User: What surface does this minibinder cover on its target, the RNA 2',3'-cyclic phosphodiesterase from Atopobiaceae?

Target: MQADMENSVKPSAGQAAKRLFIALRFSAEEQDALAQSRDAVLERLRTGRPSPTANIHLTLAFLGMLDSTGEGRAAEALRSAARECGPVTLSLGALGAFERQRGGIVWRGVSRQEGLLVLQRTLVRELTVRGLSVDEKPFVPHVTLVRGARPADDTSDLQLVCEEVSRVLPSLETRHTEVALMWSHHPEGERLTYTPILTAPLRG

Starting binder: MTEKERVEKFKEGQKRYLKALKEAYKKEGKKLTREKLEEYVDEFLEDLVISLGDKELAKELDESYEEFVDEMFKE

The predicted pose of the binder on its target:
């Protein structure tokens, strides 16, 4: 059951399907702080595609390509989960990396705090009961900073880069009182953009 | 379910997702370039490979993606 990929539908006559996910958003000041982590990593890379500062976020659930019916179900799930869950605090931690043939992924880790884990599990449950599949893999909260990353020196690896940068990262905690349904798209002539479609307050 | 079965289900889902993405672009009269497709692939695979932590499984998924993308852009 590959939930985020199983939701994808053939286009119907009418609106094109949208690539949707659910996320916690950061303030502009918080995004700037996370971007400093990203930029420190980039200085040590031969190649890398930085996450644009405005795109920095924490994904709770990836939904795939949804038509208007699926979007409506996702919105209902979002609101329901938000009513059950209160605000969450994120504790941003050390950098991590996963090396890949096409270039690695570098992220800033996020502590697995109970409030965050409860929110994510509640959201998955609400999506599932409404017929939207979500992968049953472990939730590893993170904030992606760079994709396509290759170290500047053939004798180093991304883990060493992450360790070096992590030693000088300031601590960062963020408080979140909303959860958002996000549209991932490319506006005409623009880079990848995440546009909030709906936000719901965490009232729990 | 075995890991082999899980990998095959992910591969099938990956194909469906990528085809749906291409069709959505086509319906809006937009061209889905290889560069844009790679950005979208990175997004959906990111959470999976981080969660799995299994380098061999991630390599297999990457190879499946490359094969499918090559087919999608074949002319």
């Amino acid at each position: 059951m590959q939930a985020d990929m199983e939701n994808s539908v053939k286009p119907s006559a009418g609106q094109a399907a949208k690539r949707l996910f659910i996320a916690l958003r950061f303030s502009a000041e918080e995004q700037d702080a996370l971007a400093q982590s990203r930029d420190a990593v980039l200085e040590r890379l031969r190649t890398g595609r930085p996450s644009p500062t405005a795109n920095i976020h924490l994904t709770l659930a990836f939904l795939g390509m949804l038509d208007s019916t699926g979007e409506g179900r996702a919105a209902e799930a979002l609101r329901s989960a938000a009513r059950e869950c209160g605000p969450v605090t994120l504790s941003l931690g050390a950098l991590g990396a996963f090396e890949r043939q096409r270039g690695g992924i570098v992220w800033r880790g996020v502590s697995r705090q109970e409030g965050l884990l409860v929110l994510q599990r509640t959201l998955v449950r609400e999506l599932t009961v409404r017929g939207l599949s979500v992968d049953e893999k472990p939730f590893v909260p993170h904030v992606t900073l760079v994709r396509g990353a290759r170290p500047a020196d053939d004798t180093s690896d991304l883990q060493l880069v992450c360790e070096e940068v992590s030693r000088v990262l300031p601590s960062l905690e963020t408080r979140h009182t909303e959860v958002a349904l996000m549209w991932s798209h490319h506006p005409e002539g623009e880079r990848l953009t995440y546009t909030p479609i709906l936000t719901a307050p965490l009232r729990g | 379910m075995t890991e082999k079965e899980r990998v095959e289900k992910f591969k099938e889902g990956q194909k469906r997702y990528l085809k749906a993405l291409k069709e959505a672009y086509k319906k809006e009269g937009k061209k889905l370039t290889r560069e844009k497709l790679e950005e979208y692939v990175d997004e959906f695979l990111e959470d999976l490979v981080i969660s799995l932590g299994d380098k061999e499984l991630a390599k297999e998924l990457d190879e499946s993606y490359e094969e499918f993308v090559d087919e999608m852009f074949k002319e």

Advisor: It covers a set of strands and their surrounding loops, where aromatic and other nonpolar side chains lie among positively charged ones. The binder's second helix makes most of the contacts, flanked by the first and third. All structures and binding effects described here are predicted by computation, not measured in a laboratory. Each design is compared with the baseline, the best binder up to that point.

User: What happens on changing binder Tyr40 to Arg?

Advisor: Tyr40, in helix 2, lies against target Arg19 and His186 and hydrogen-bonds to both, reaching Arg19 through its backbone. The design scores below the baseline. Arginine keeps only the His186 contacts, and the binder shifts position. A positive charge probably sits less comfortably than an aromatic ring beside target Arg19.

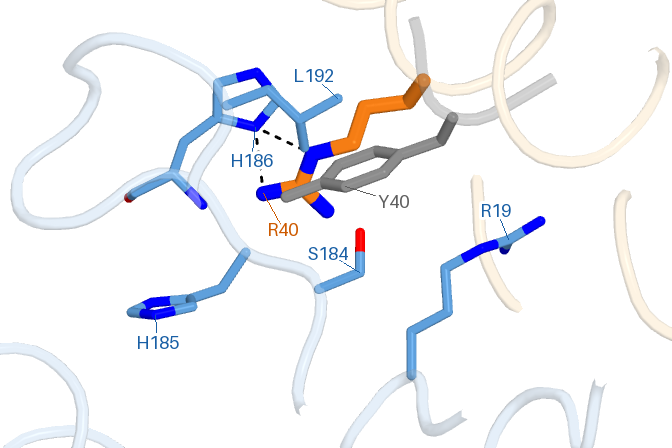
Binder Tyr40 to Arg, with the old side chain gray, the new one orange, and target residues including Arg19 and His186 blue. In every panel, a dashed line is a polar contact in that particular model; a bond that most other predictions lack is treated as absent in the text.

User: What about its neighbor, Glu39 to Leu?

Advisor: Glu39 hydrogen-bonds to target His186 and rests against Leu192. This change is predicted to diminish binding. Leucine only grazes target His186, and its inability to form that hydrogen bond is a likely cause.

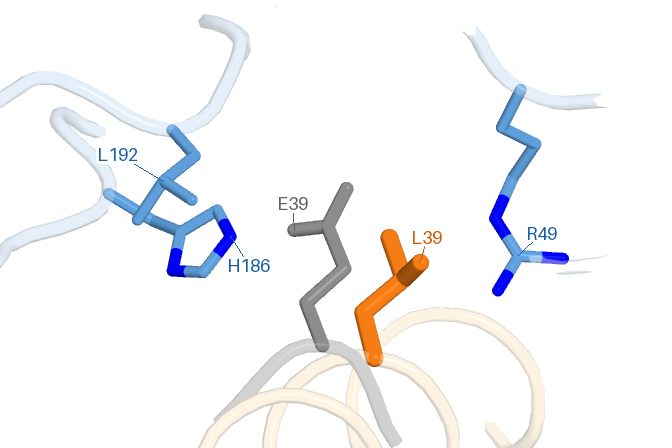
Binder Glu39 to Leu, with target Arg49, His186 and Leu192.

User: And Leu45 to Phe?

Advisor: Leu45, in helix 2, just brushes target Arg100 and Arg102. The change is a predicted gain, and Phe45 joins the baseline. The ring itself makes only faint contact with target Arg100. Elsewhere, binder Asp62 gains a hydrogen bond to the backbone of target Gln101, but other hydrogen bonds disappear, so the contacts offer no clear explanation.

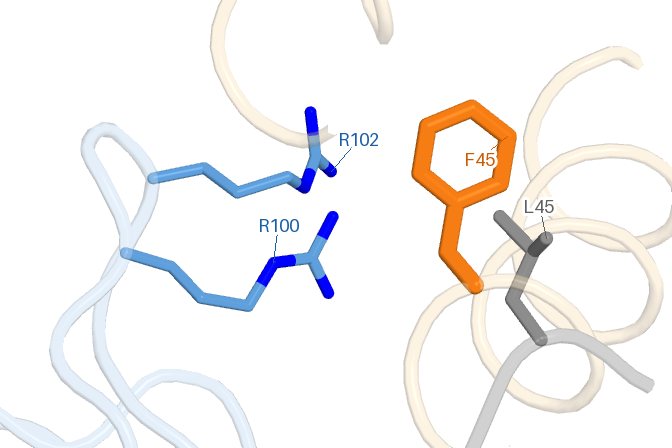
Binder Leu45 to Phe, with target Arg100 and Arg102.

User: How does Tyr65 to Phe fare?

Advisor: Tyr65, in helix 3, leans on target Arg102. Removing its hydroxyl is predicted to be deleterious. Phenylalanine has no lasting target contact, and binder helix 1 loses contacts with target Met5. The hydroxyl may help the ring settle beside this polar loop.

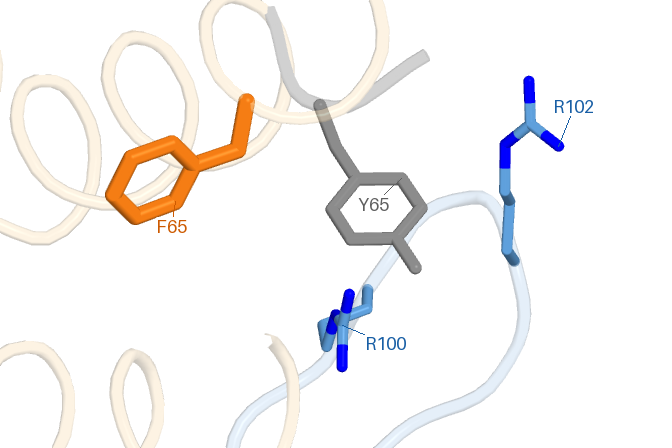
Binder Tyr65 to Phe, with target Arg100 and Arg102.

User: What does Ile50 to Thr do?

Advisor: Ile50, in helix 2, nestles against target Trp107, Val140 and His142. The design scores far below the baseline. Threonine reaches only Trp107 of the three, suggesting that a small polar side chain is a poor match for this largely nonpolar patch.

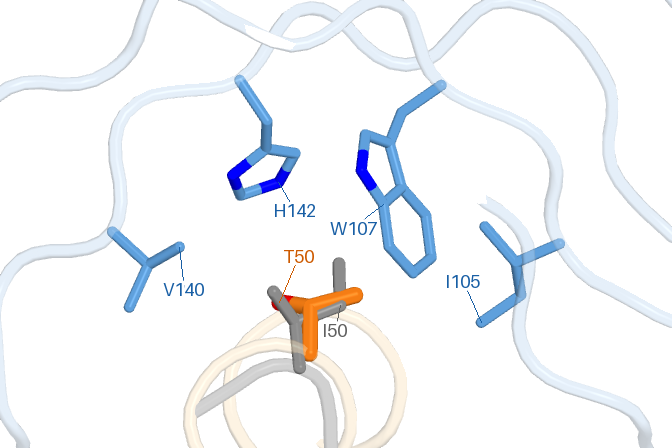
Binder Ile50 to Thr, with target Ile105, Trp107, Val140 and His142.

User: Suppose Ile50 to Gly comes together with Tyr65 to Phe?

Advisor: Ile50 covers that same patch, while Tyr65 meets target Arg102. The pair brings a large predicted loss. Glycine only skims target Phe98 and Val140, binder Phe65 has no stable contact, and the binder moves. Since Phe65 alone costs less, glycine probably adds to the damage by leaving the patch uncovered.

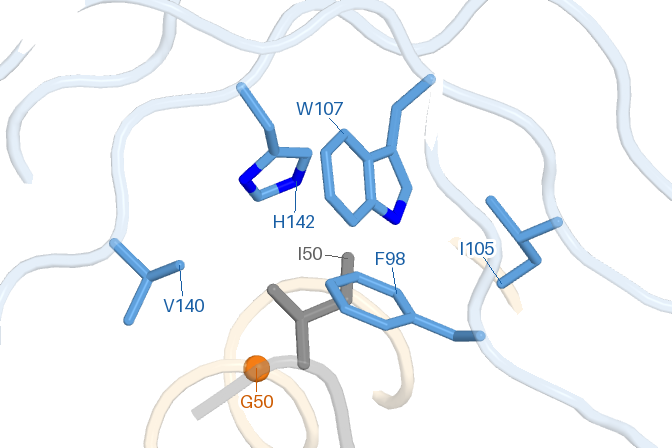
Binder Ile50 to Gly, with target Phe98, Trp107, Val140 and His142.

User: What about Gly13 to Val with Asp47 to Trp?

Advisor: Gly13, in helix 1, hardly reaches target Met5. Asp47, in helix 2, touches target Met1 and forms a salt bridge with Lys137. Together the changes are predicted to boost binding, and both enter the baseline. Valine makes no consistent target contact, whereas tryptophan spreads across target Thr59, Lys137, Phe139 and His142. That broad packing may outweigh the salt bridge, though this design cannot separate the two changes.

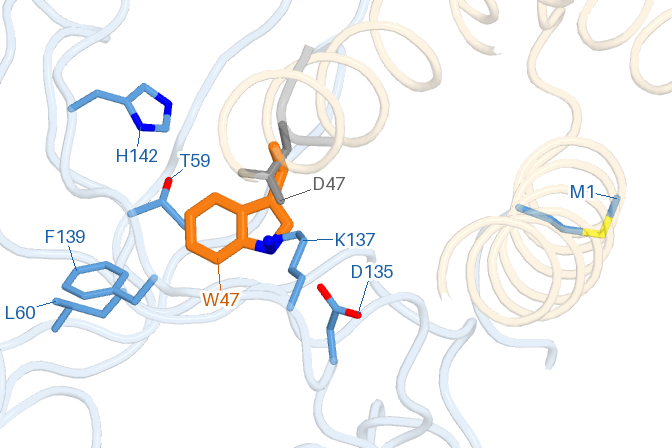
Binder Asp47 to Trp, with target Met1, Thr59, Lys137, Phe139 and His142.

User: And Lys36 to Glu?

Advisor: Lys36, in helix 2, rests on target His186. Reversing the charge scores below the baseline. Glutamate keeps that contact, but farther away binder Ile50 loses target Val140, and binder Arg6 approaches the like charge of target Lys137. The local contacts do not explain the result.

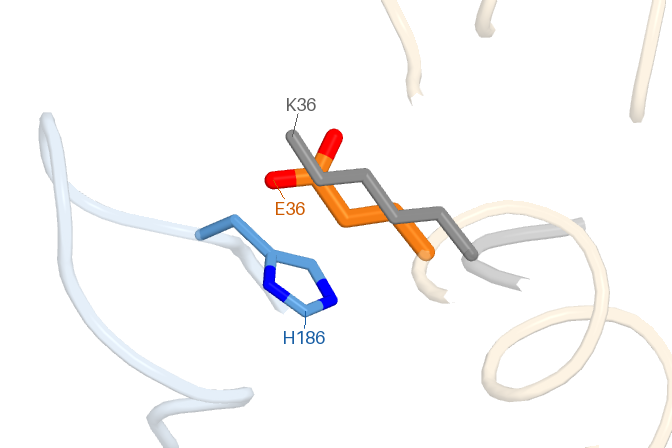
Binder Lys36 to Glu, with target His186.

User: How about Glu43 to Asp?

Advisor: Glu43, in helix 2, forms a salt bridge with target Arg19 and hydrogen bonds with Ser184 and Tyr194. Shortening it is predicted to be strongly deleterious. Aspartate keeps target Tyr194 but gives up Ser184 and pairs with Arg147 instead of Arg19. Charge alone seems insufficient without glutamate's reach.

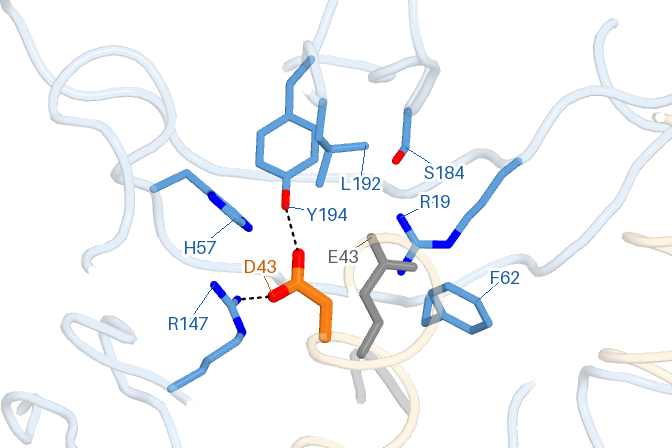
Binder Glu43 to Asp, with target Arg19, Arg147, Ser184 and Tyr194.

User: What happens with Trp47 to Asp, restoring the starting residue?

Advisor: Trp47 contacts target Thr59, Lys137, Phe139 and His142. The reversal scores far below the baseline. Aspartate recovers the salt bridge to target Lys137 but loses the other three partners. Because binder Val13 stays, this isolates the value of tryptophan, which probably comes from the surface its rings bury.

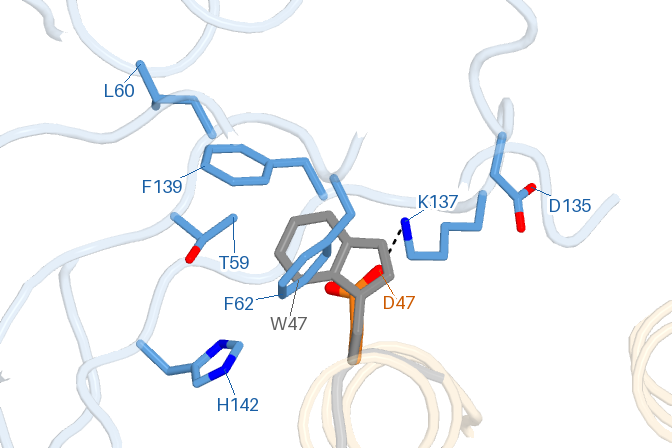
Binder Trp47 to Asp, with target Thr59, Lys137, Phe139 and His142.

User: What about Glu46 to Met plus Tyr65 to Phe?

Advisor: Glu46, in helix 2, touches target Ile105, hydrogen-bonds to Thr144 and forms a salt bridge with Arg147. Binder Tyr65 now lies against target Arg100 and Arg102. The combination is predicted to diminish binding sharply. Methionine retains only target Ile105, and phenylalanine scarcely meets Arg100. Losing the acid's polar partners plausibly matters, but Phe65 is unfavorable on an earlier baseline and may share the blame.

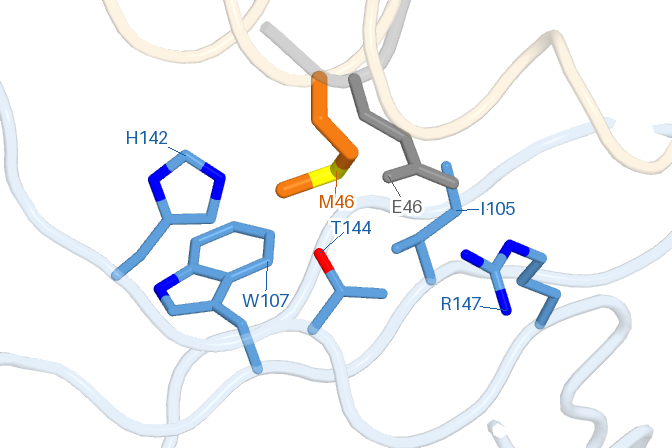
Binder Glu46 to Met, with target Ile105, Thr144 and Arg147.

User: And Glu43 to Thr with Glu63 to Asn?

Advisor: Glu43 links target Arg19, Ser184 and Tyr194, while binder Glu63, in helix 3, only brushes target Gln101. The result is a large predicted loss. Threonine makes just a hydrogen bond to target Arg19, and asparagine makes one to Gln101. The broken Glu43 network is the likelier cause, consistent with the aspartate design, although neither change is isolated.

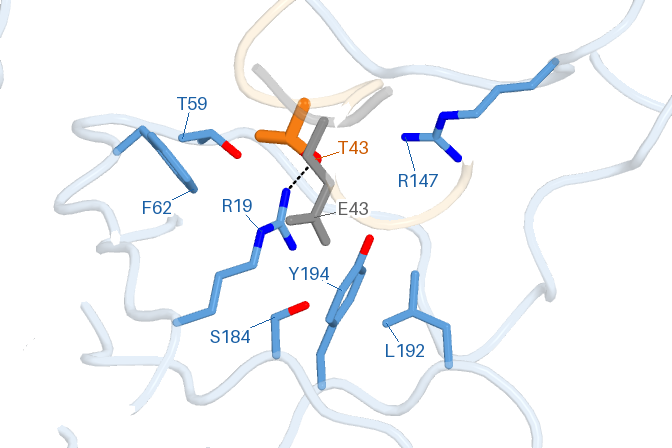
Binder Glu43 to Thr, with target Arg19, Ser184 and Tyr194.

User: How does Ser51 to Gln fare?

Advisor: Ser51, in helix 2, sits against target Lys137. The change is predicted to be deleterious. Glutamine instead touches target Val140 and hydrogen-bonds to its backbone, while binder helix 3 loses contacts with target Phe98 and Arg100. Accommodating the longer side chain may cost more than the new bond returns.

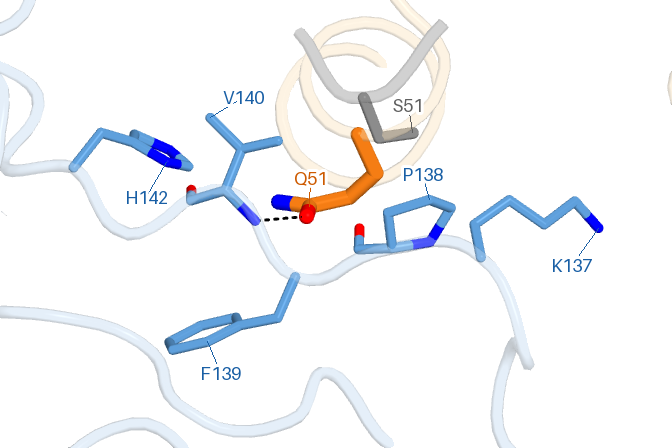
Binder Ser51 to Gln, with target Lys137, Pro138 and Val140.

User: What do Leu21 to Ile and Lys36 to Gln do together?

Advisor: Leu21, in helix 1, contacts target Met65, and binder Lys36 contacts target His186. This design scores far below the baseline. Both replacements keep those partners, but binder Tyr40 loses its contact with target His185 and hydrogen bonds to Arg19 and the His186 backbone. Either change could be unsettling the tyrosine indirectly.

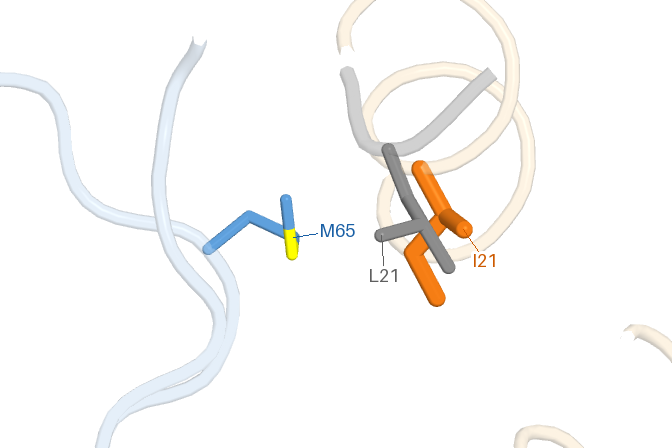
Binder Leu21 to Ile, with target Met65.

User: And Leu21 to His on its own?

Advisor: Leucine offers a nonpolar surface to target Met65. Replacing it is predicted to diminish binding greatly. Histidine touches both Met65 and Arg19 on the target, yet binder Tyr25 loses its hydrogen bond to target His186, and binder Tyr40 again loses its bond to target Arg19. A polar ring here may disturb the packing that positions both tyrosines.

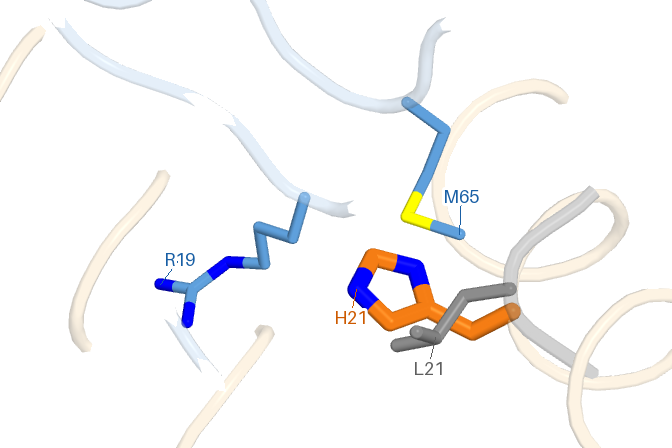
Binder Leu21 to His, with target Arg19 and Met65.

User: What about Leu61 to Phe?

Advisor: Leu61, in helix 3, has no persistent target contact. The change is predicted to be neutral, so the baseline keeps leucine. Phenylalanine also stays clear of the target, and the contacts gained and lost elsewhere may roughly cancel.

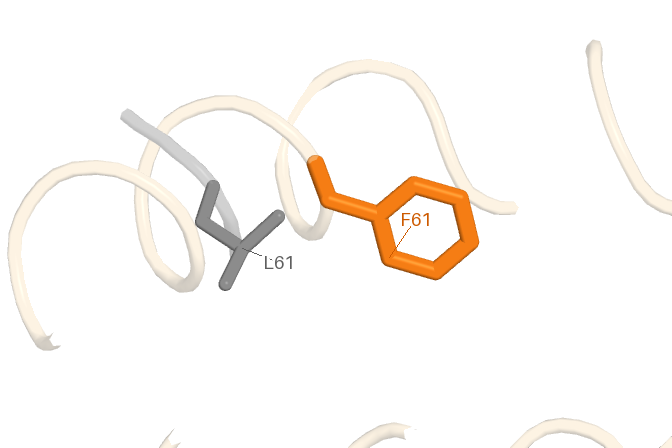
Binder Leu61 to Phe, with no target residue near enough to be drawn.

User: How about Tyr40 to Ile with Trp47 to Thr?

Advisor: Tyr40 now engages target Arg19, His185, His186 and Leu192, and binder Trp47 spans target Thr59, Lys137, Phe139 and His142. A large predicted loss follows. Isoleucine touches target Arg19 and His186 without hydrogen bonds, and threonine meets only target Met1. The binder shifts, and its Glu43 loses the salt bridge to target Arg19. Removing each aromatic side chain probably contributes, given the single changes at these positions.

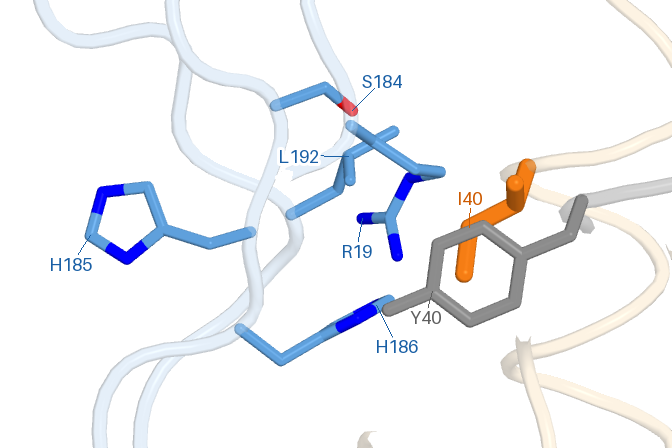
Binder Tyr40 to Ile, with target Arg19, His185, His186 and Leu192.

User: What does Ile50 to Pro do?

Advisor: Ile50 still sits against target Trp107, Val140 and His142. Proline is predicted to be beneficial and joins the baseline. It keeps all three partners, while the backbone of binder Glu46 gains a hydrogen bond to target His142, and binder Phe45 reaches target Ile105. Proline often disrupts helices because it cannot donate a backbone hydrogen bond. Here that may free the carbonyl of binder Glu46 for the target, while the ring preserves nonpolar contacts that threonine and glycine lose.

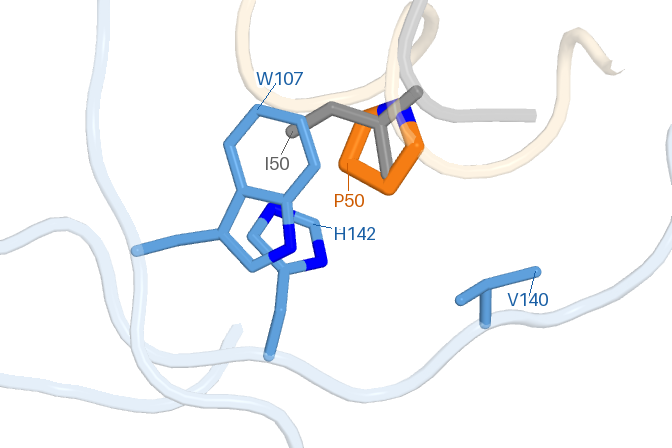
Binder Ile50 to Pro, with target Trp107, Val140 and His142.

User: Which design is best overall?

Advisor: The one carrying Gly13 to Val, Leu45 to Phe, Asp47 to Trp and Ile50 to Pro. It scores far above the starting binder, and its interface is predicted with confidence.

Final binder: MTEKERVEKFKEVQKRYLKALKEAYKKEGKKLTREKLEEYVDEFFEWLVPSLGDKELAKELDESYEEFVDEMFKE

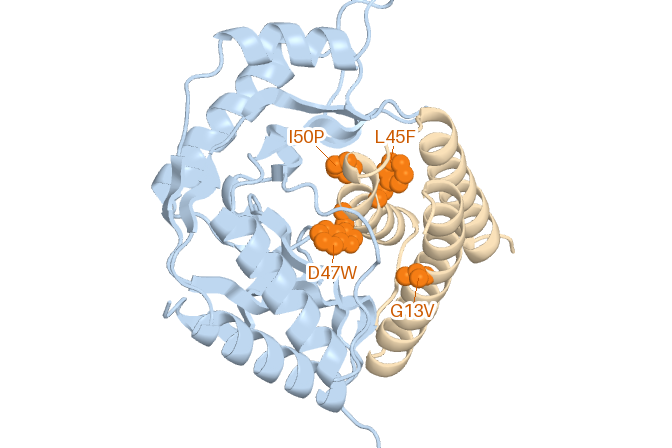
The whole final complex, with the target pale blue, the binder pale orange and the side chains that differ from the start as orange spheres.

User: So what does this target want from a binder?

Advisor: The predictions favor a second helix that combines broad packing with well-placed acids. Binder position 47 favors tryptophan, which in the final design lies across target Thr59 through Phe62 and Lys137. Binder position 50 favors a nonpolar side chain covering target Trp107, Val140 and His142, with proline ahead of isoleucine. Binder Tyr40 supplies both a ring and hydrogen bonds beside target Arg19 and His186.

Among the binder's acids, Glu43 appears to need its full length to join target Arg19, Ser184 and Tyr194. Binder Glu39 is favored beside target His186, and binder Glu46, less certainly, beside target Arg147. Around this core, the predictions favor binder Leu21, Lys36, Phe45, Ser51 and Tyr65, while the contribution of Val13 remains unresolved.

They argue against replacing the binder's aromatics at 40 and 47, shortening Glu43, making its interface acids nonpolar, or placing threonine or glycine at 50. Even an added contact, as with histidine at 21 or glutamine at 51, can come with a predicted loss when others give way.